Q: The target is adenylate kinase from the Parcubacteria group, with this sequence: METRTVFFIGKPGCGKGTQAKLLFEKTGWKVLTAGNELRAMAALNTPAGGKIKSEMNAGLLLPSWIPMYLFLKNLFSLSEDDHVIFDGFNRKVPEAELVIESLTWLDRPPTILNIQVSDEEILRRLALRKGVEGRADDNAVDERLKEYYEHTEPVVKMFLERGMLIEINGEQTPEQISEDIRKVLNIPTN

The starting design is an 86-residue minibinder: SAEIKEIIELLLEYDEGDDAIKNRLKELFKNRGIDVDDVDLKGVYKAFRKVFPDAKKAEDISEDEQQGFLEYVLDNLDDDLFVPAQ

Here is the predicted structure of the unmutated complex.
């Protein structure tokens, strides 16, 4: 089997984390998430760790070069035969550009799995209905979708234009979505 | 699923001073590949109450809603976009 470098992308609540876990259970491939790497760095007793911890606790956005450092560190540690699943690390155009450039330099072509879910289905999954007026819940999810459209949708378009994107119907059960992913990756569906 | 329901039940009973609840939540998130700390859990709890302000027991939240909330939280925690609680 050709060495796989897999990325998930999609709206918040589309099920990227669930699918990364299900793929790991079937393959044993290494899973690297931006959140876990940042939390590990924030836990270090270093000036950078302390600052990352303080900014994350305050809800501040970290500069893109911090998660990108962690992405590159992990990428450069892989052996040629290591399959890997990255979750996160490609939420903004500058991040995605670095991902493409570094993978091209290493001759590691990626597979970018876009889990497609409509806004309506995302809202349904979060029980956000118009029957309860003025609740803050509507605003919180809308802000996450707004951040997706502002920052991540351009990344999806960039990957699509480069022929790197594979579309997965995310409006299925987790098990059905996982089967579709394994078919695309040529992994036994059983 | 039983694991999702347990997470929801622990969030309904969440108390920042209850180490048993926090440690069990950390274990359940670890089983899903996510290393959360106390700040993450507080943020998850605040998000839970924004989405389900009136829920008193897991049966007040449908299985689809429980799963959708969990997927939302996991995706945000994986992407480092989850806003920690103050």
């Amino acid at each position: 089997m050709e060495t796989r470098t897999v990325f998930f992308i999609g709206k918040p609540g589309c099920g990227k984390g669930t699918q990364a876990k299900l793929l790991f259970e079937k393959t044993g491939w290494k899973v690297l998430t931006a959140g876990n790497e940042l939390r590990a760095m924030a836990a270090l007793n270093t000036p950078a760790g302390g600052k990352i911890k303080s900014e994350m606790n305050a809800g501040l956005l970290l500069p893109s070069w911090i998660p990108m450092y962690l992405f590159l560190k992990n990428l450069f540690s892989l052996s040629e035969d290591d399959h890997v699943i990255f979750d996160g690390f490609n939420r903004k155009v500058p991040e995605a550009e670095l991902v493409i450039e570094s993978l091209t330099w290493l001759d590691r072509p990626p597979t970018i799995l876009n889990i497609q879910v409509s806004d309506e289905e995302i809202l349904r999954r979060l029980a956000l209905r118009k029957g309860v007026e003025g609740r803050a819940d509507d605003n919180a999810v809308d802000e996450r979708l707004k951040e997706y459209y502002e920052h991540t949708e351009p990344v999806v378009k960039m990957f699509l234009e480069r022929g790197m994107l594979i579309e997965i119907n995310g409006e299925q059960t987790p098990e059905q979505i996982s089967e579709d992913i394994r078919k695309v990756l040529n992994i036994p569906t059983n | 699923s039983a694991e999702i329901k347990e997470i929801i039940e622990l969030l309904l009973e969440y108390d920042e001073g209850d180490d048993a609840i926090k440690n069990r939540l950390k274990e359940l998130f670890k089983n899903r590949g996510i290393d959360v700390d106390d700040v993450d859990l507080k943020g998850v709890y605040k998000a839970f109450r924004k989405v389900f302000p009136d829920a008193k027991k897991a049966e007040d939240i449908s299985e689809d809603e429980q799963q959708g909330f969990l997927e939302y939280v996991l995706d945000n925690l994986d992407d480092d976009l989850f806003v920690p609680a103050q």

A: All the structures and binding effects discussed here are predicted by computation, and none is measured in a laboratory.

Q: How does the mutant D75A/L77V/Q86I compare with the starting design?

A: It ranks far lower. In the parent sequence, Asp75 hydrogen-bonds to the target's backbone from Gly13 through Gly17, the Leu77 backbone bonds to target Arg39, and Gln86 bonds to the backbone of target Asn57. The mutant cannot be placed reliably, so its contacts are unknown. Backbone amides in a glycine-rich loop suit a carboxylate, which makes losing Asp75 a plausible cause, though the substitutions are not tested separately.

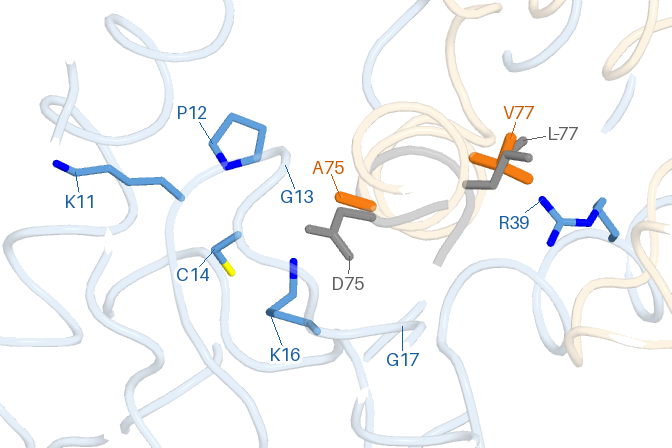
D75A and L77V are laid onto the parent's pose, with old side chains gray, new ones orange and target residues, including Gly13, Lys16 and Arg39, blue. The close-ups each come from a single predicted structure, whose polar contacts are dashed; the discussion ignores those that don't recur across predictions.

Q: What does R32Q do in the binder's second helix?

A: The rank is essentially unchanged. Glutamine rests against target Lys21 as arginine does, suggesting that the positive charge is dispensable. An added contact between binder Val51 and target Leu126 brings no evident benefit, and Arg32 stays.

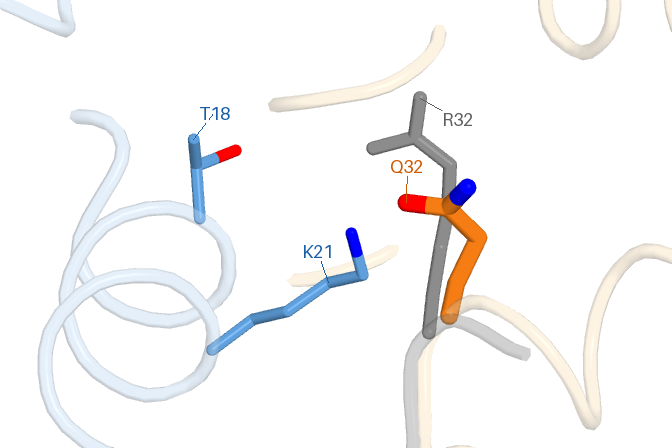
R32Q is shown beside target Thr18 and Lys21.

Q: And D80G, in the loop after the binder's fourth helix?

A: This mutant outperforms the parent sequence in silico by a wide margin. Asp80 lies against target Leu38 and forms a salt bridge with Arg91, whereas glycine only grazes the target's Gly35, Leu38 and Met56. Binder Leu81 gains a contact with target Arg144, while binder Asp40 loses its salt bridge to Arg39. Glycine may let the loop settle more comfortably, or ease the crowding of charge beside binder Asp78 and Asp79, enough to outweigh the lost bridges. D80G is carried forward.

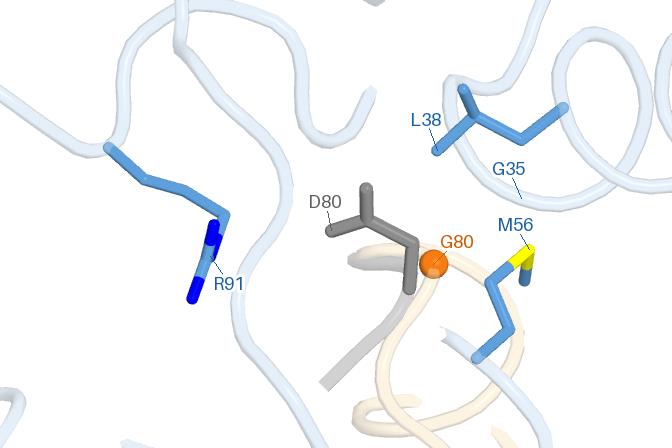
D80G appears with target Gly35, Leu38, Met56 and Arg91.

Q: With Gly80 in place, what comes of F69E?

A: It is far inferior by the score. Phe69, in the binder's fourth helix, brushes target Arg125 and Leu126, and glutamate keeps only the faint contact with Arg125. So small a change hardly explains the drop. Possibly a charge is costly where the ring supports hydrophobic packing.

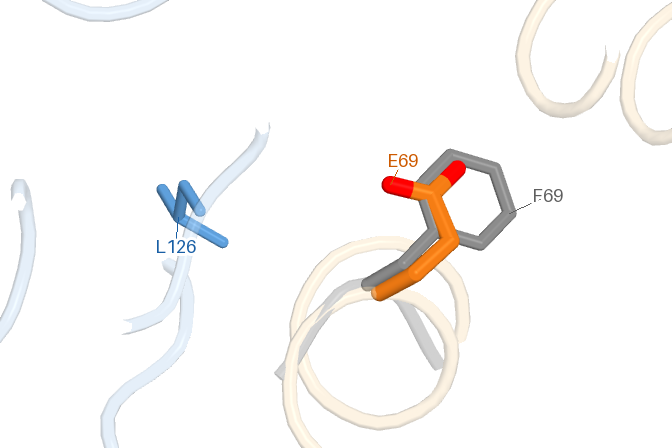
F69E is drawn next to target Leu126.

Q: How does D40W/D79W/P84L fare?

A: It underperforms heavily in silico. The parent's Asp79 forms salt bridges with target Lys16 and Arg91, while its Asp40 only skims target Arg39, and its Pro84 skims Ala140 and Arg144. No dependable arrangement emerges for the mutant complex. A bulky, neutral tryptophan at 79 could not keep those bridges, but the other substitutions may share the blame.

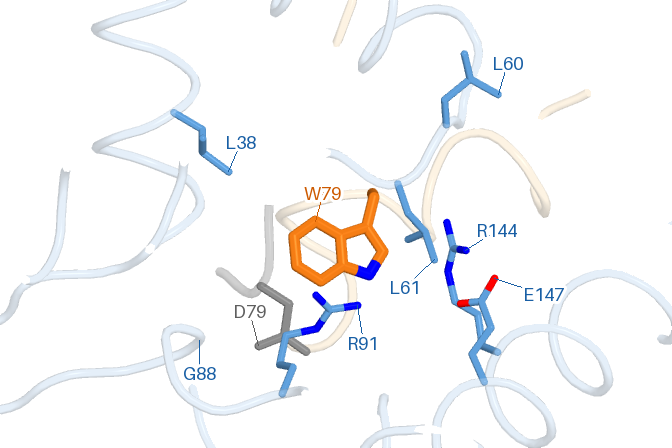
D79W is overlaid on the parent's pose near target Leu38, Arg91 and Arg144.

Q: What about the loop substitutions G33K/I34Y/F82N?

A: Together they rank much lower. The backbone of binder Gly33 hydrogen-bonds to target Asn36, whereas Lys33 lies against target Phe24 instead, and binder Asp35 loses its backbone bond to Arg39. Tyr34, like isoleucine, makes only glancing contact. Asn82 replaces phenylalanine's packing against target Met56 and Asn57 with hydrogen bonds to their backbone. A distorted loop around position 33 or the loss of aromatic packing could account for the result.

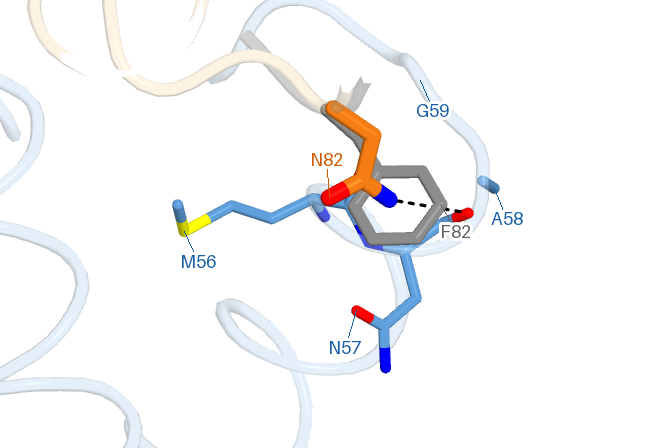
F82N is shown with target Met56, Asn57, Ala58 and Gly59.

Q: Where does E71R/D75L/F82T rank?

A: Far lower than the parent sequence, and the binder adopts a different pose. Glu71's salt bridge to target Arg125 gives way to one between Arg71 and target Asp138. Leu75 meets target Leu126 instead of bonding to the glycine-rich loop, and the backbone bond from binder position 82 moves from target Arg144 to Arg39. Removing both acids probably unseats the fourth helix, although F82T may contribute.

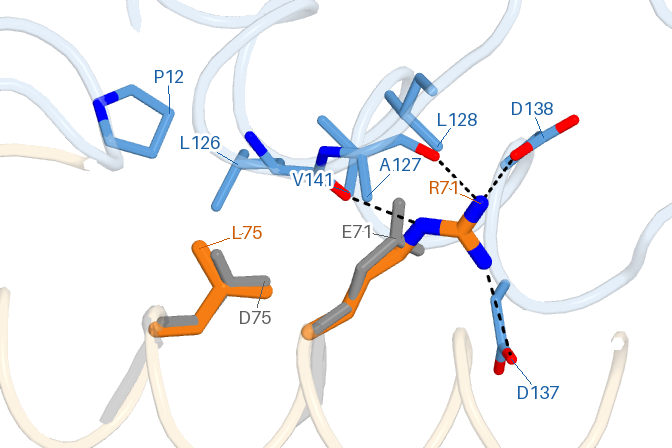
D75L and E71R appear near target Leu126, Asp138 and Val141, with the old binder laid onto the new pose.

Q: What is the effect of R32T?

A: The mutant is inferior by the score. Thr32 sits against target Lys21, which Arg32 only brushes in the current parent sequence. Elsewhere, binder Phe82 loses its backbone bond to target Arg144, though other contacts appear. One possible cost is that threonine, branched close to the backbone, suits a helix less well than arginine or glutamine.

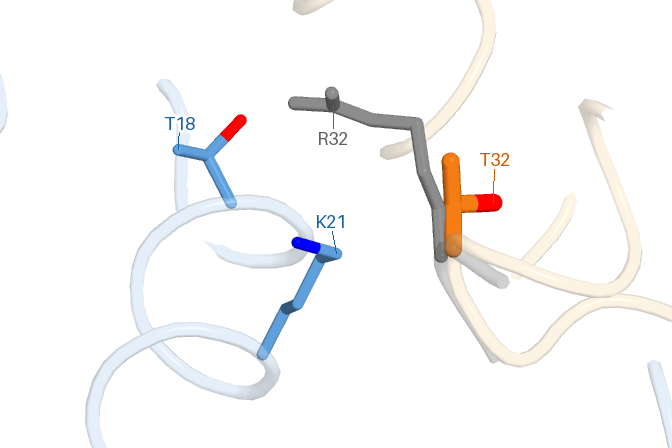
R32T is pictured with target Thr18 and Lys21.

Q: How does D40E/K50Y/P84A compare?

A: It ranks about level, so the parent sequence stays. The longer Glu40 forms a salt bridge with target Arg39, and Tyr50 reaches target Arg135 and Asn139, where lysine has no steady partner. Meanwhile Ala84 gives up proline's faint contacts, and binder Asp35 loses its backbone bond to Arg39. These changes may cancel, or each may matter little.

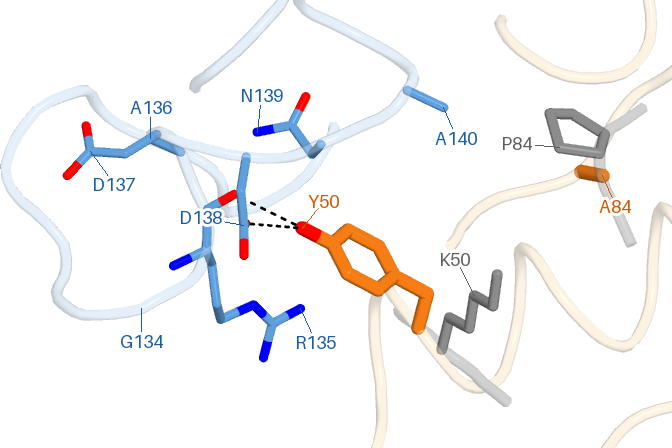
K50Y and P84A are shown along the target stretch from Gly134 to Ala140.

Q: And V39N, in the binder's third helix?

A: The two sequences are comparable by the score. Asparagine turns valine's slight contact with target Asn57 into a hydrogen bond, which may simply replace a bond to water for little net gain. Val39 is retained.

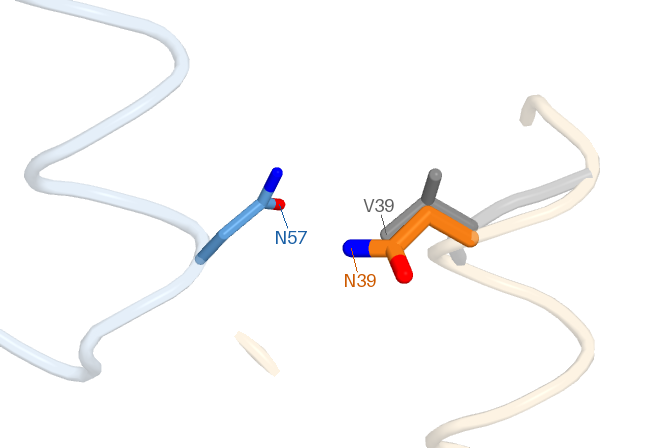
V39N is drawn beside target Asn57.

Q: What happens with D35W/K50F/D78Y?

A: In silico, it underperforms by a large margin. Trp35 keeps the backbone bonds to target Asn36 and Arg39, and Phe50 adds contacts with target Arg135 and Asn139. Tyr78 lies against target Gly17, Thr33 and Asp87, retaining aspartate's backbone bond to Gly35 but losing the one to Ala34. The ring may be too large for this polar site, though its effect is not isolated.

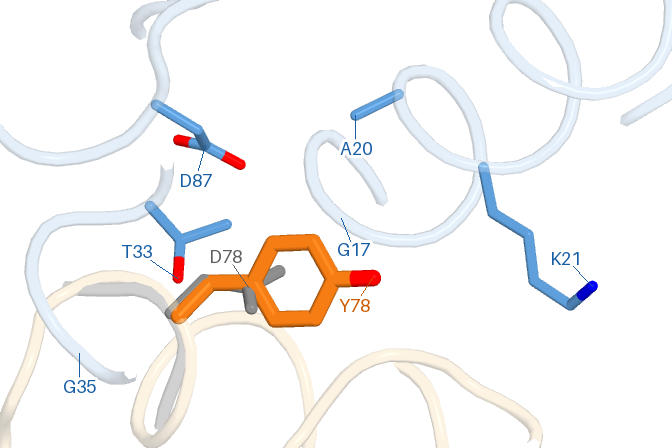
D78Y appears among target Gly17, Thr33, Gly35 and Asp87.

Q: What does Y72V do?

A: It ranks far lower. From the binder's fourth helix, Tyr72 spreads across target Pro12, Gly13, Leu126 and Val141, while valine reaches only Gly13 and Leu126. As the sole substitution it accounts for the drop, most likely because a short side chain cannot fill this largely nonpolar patch.

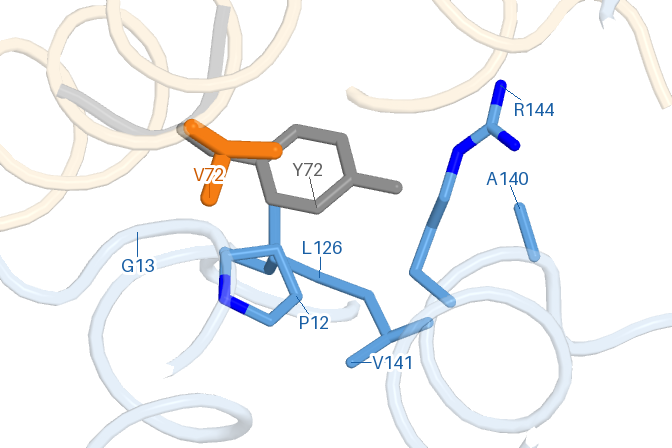
Y72V is shown with target residues including Pro12, Gly13, Leu126 and Val141.

Q: How does R32F turn out?

A: It underperforms the parent sequence in silico. Phe32 makes fuller contact with target Lys21 than arginine does, and binder Asp78 gains contact with target Asp87, so the contacts offer no clear explanation. Taken with the glutamine and threonine mutants, the result suggests that this position prefers a long, flexible, polar side chain.

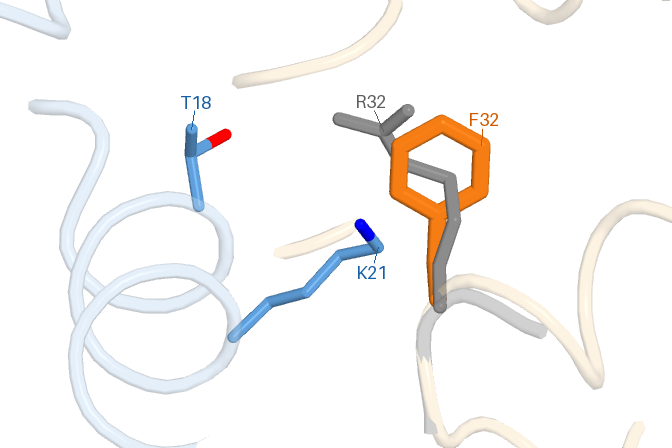
R32F is displayed near target Thr18 and Lys21.

Q: What about I34V/E65A/D79T?

A: By the score, this mutant is greatly inferior. Thr79 still touches target Arg91 but lacks aspartate's salt bridges to it and to Lys16. Ala65 has less contact with target Ala127 than glutamate does, and Val34 remains as peripheral as isoleucine. New salt bridges, from binder Asp40 to target Arg39 and binder Asp75 to target Lys16, do not compensate. The lost charge at 79 is the likeliest cause, but that is an inference.

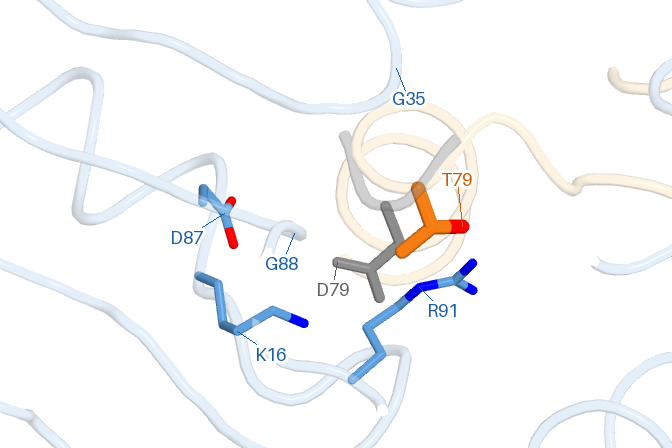
D79T is drawn with target residues including Lys16, Asp87 and Arg91.

Q: How does I34S/E71D/D78N fare?

A: It ranks higher and becomes the parent sequence. Binder Asp78 sits close to the like charge of target Asp87, whereas Asn78 hydrogen-bonds to that residue and keeps the backbone bonds to target Ala34 and Gly35. Ser34 adds a hydrogen bond to target Arg39. The shorter Asp71 exchanges a salt bridge with target Arg125 for a hydrogen bond to Thr18. Relief of repulsion at 78 is an appealing explanation, but the credit belongs to the set.

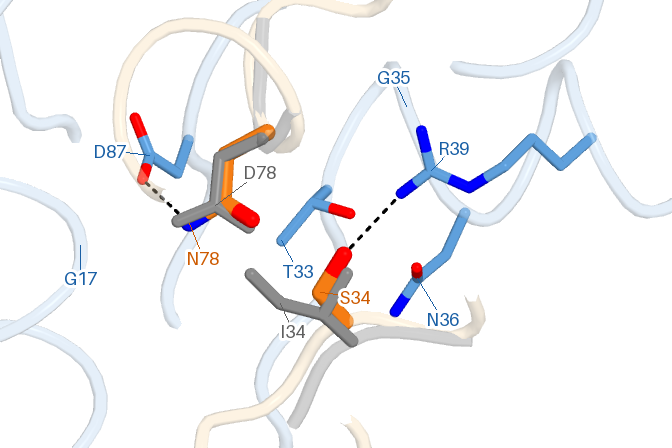
D78N and I34S appear with target Thr33, Gly35, Arg39 and Asp87.

Q: From that parent sequence, what does D71K/D75A/D79S give?

A: A much lower rank. The parent's aspartates engage target Thr18, the backbone from Gly13 to Gly17, and the charges of Lys16 and Arg91. Without them the binder is modelled elsewhere, with Lys71 against target Gly163, Ala75 grazing Ile166, and Ser79 grazing Lys183 and Val184. This acidic face of the helix appears to hold the binder at its site.

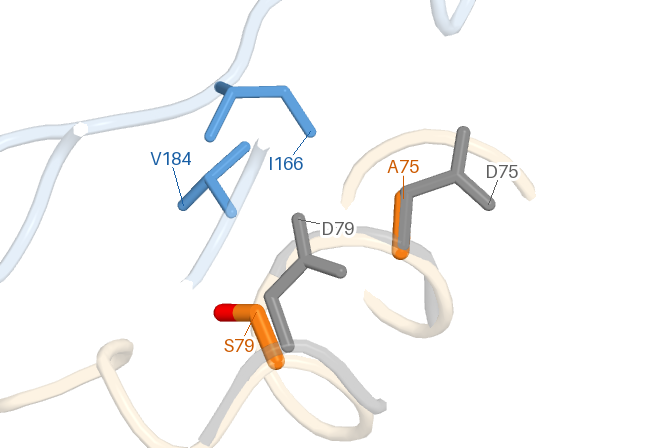
D75A and D79S are shown near target Ile166 and Val184, with the old binder superimposed on the new pose.

Q: And S34A/D35Y/Q86A?

A: It performs about equally in silico and is not carried forward. Ala34 loses serine's hydrogen bond to target Arg39, and Ala86 sheds only faint contacts. Tyr35 preserves the bonds to target Asn36 and Arg39, which come from its backbone. Binder Asp79 also loses its bridge to target Arg91, and binder Phe82 its bond to Arg144. The replaced side chains seem dispensable, unless their effects offset one another.

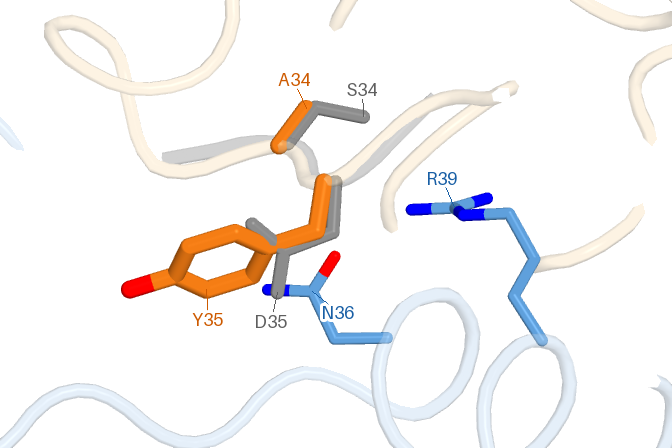
D35Y and S34A are pictured beside target Asn36 and Arg39.

Q: Which design ranks highest overall?

A: The one carrying I34S/E71D/D78N/D80G, which ranks far higher than the start and has a confidently predicted interface: SAEIKEIIELLLEYDEGDDAIKNRLKELFKNRGSDVDDVDLKGVYKAFRKVFPDAKKAEDISEDEQQGFLDYVLDNLNDGLFVPAQ

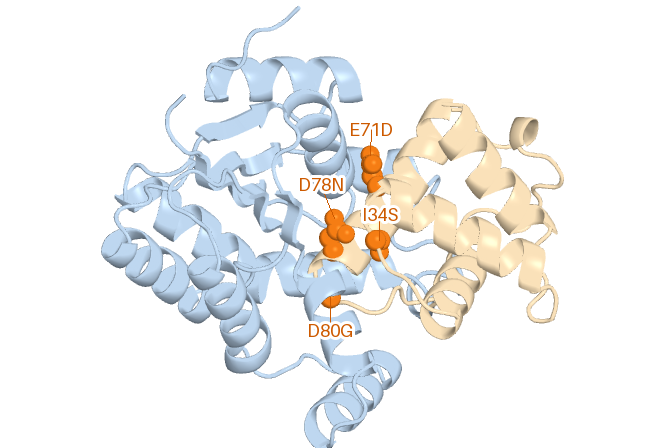
The whole final complex shows the target in pale blue, the binder in pale orange and the side chains that differ from the start as orange spheres.

Q: What does this target want from a binder?

A: The predictions favor a helix that presents small acidic side chains to the target's glycine-rich loop and nearby basic residues. Binder Asp75 bonds to the backbone from Gly13 to Gly17, Asp79 pairs with target Lys16 and Arg91, and Asp71 reaches target Thr18. Beside target Asp87, a compact, neutral hydrogen-bonding residue such as Asn78 appears to fit. These preferences all rest on combined substitutions.

Single substitutions give more direct support to the binder's aromatic Tyr72 and Phe69, near target Leu126, and to glycine over aspartate at 80. The binder loop from 33 to 35 meets target Asn36 and Arg39 largely through its backbone, and binder positions 39, 40, 50, 84 and 86 tolerate at least some change.

The predictions disfavor stripping the helix of its acids, shrinking Tyr72, putting an acid at 69, or placing threonine or phenylalanine at 32. Large rings at 78 or 79 also look risky, and an extra contact at the edge of the interface is not enough by itself to improve predicted binding.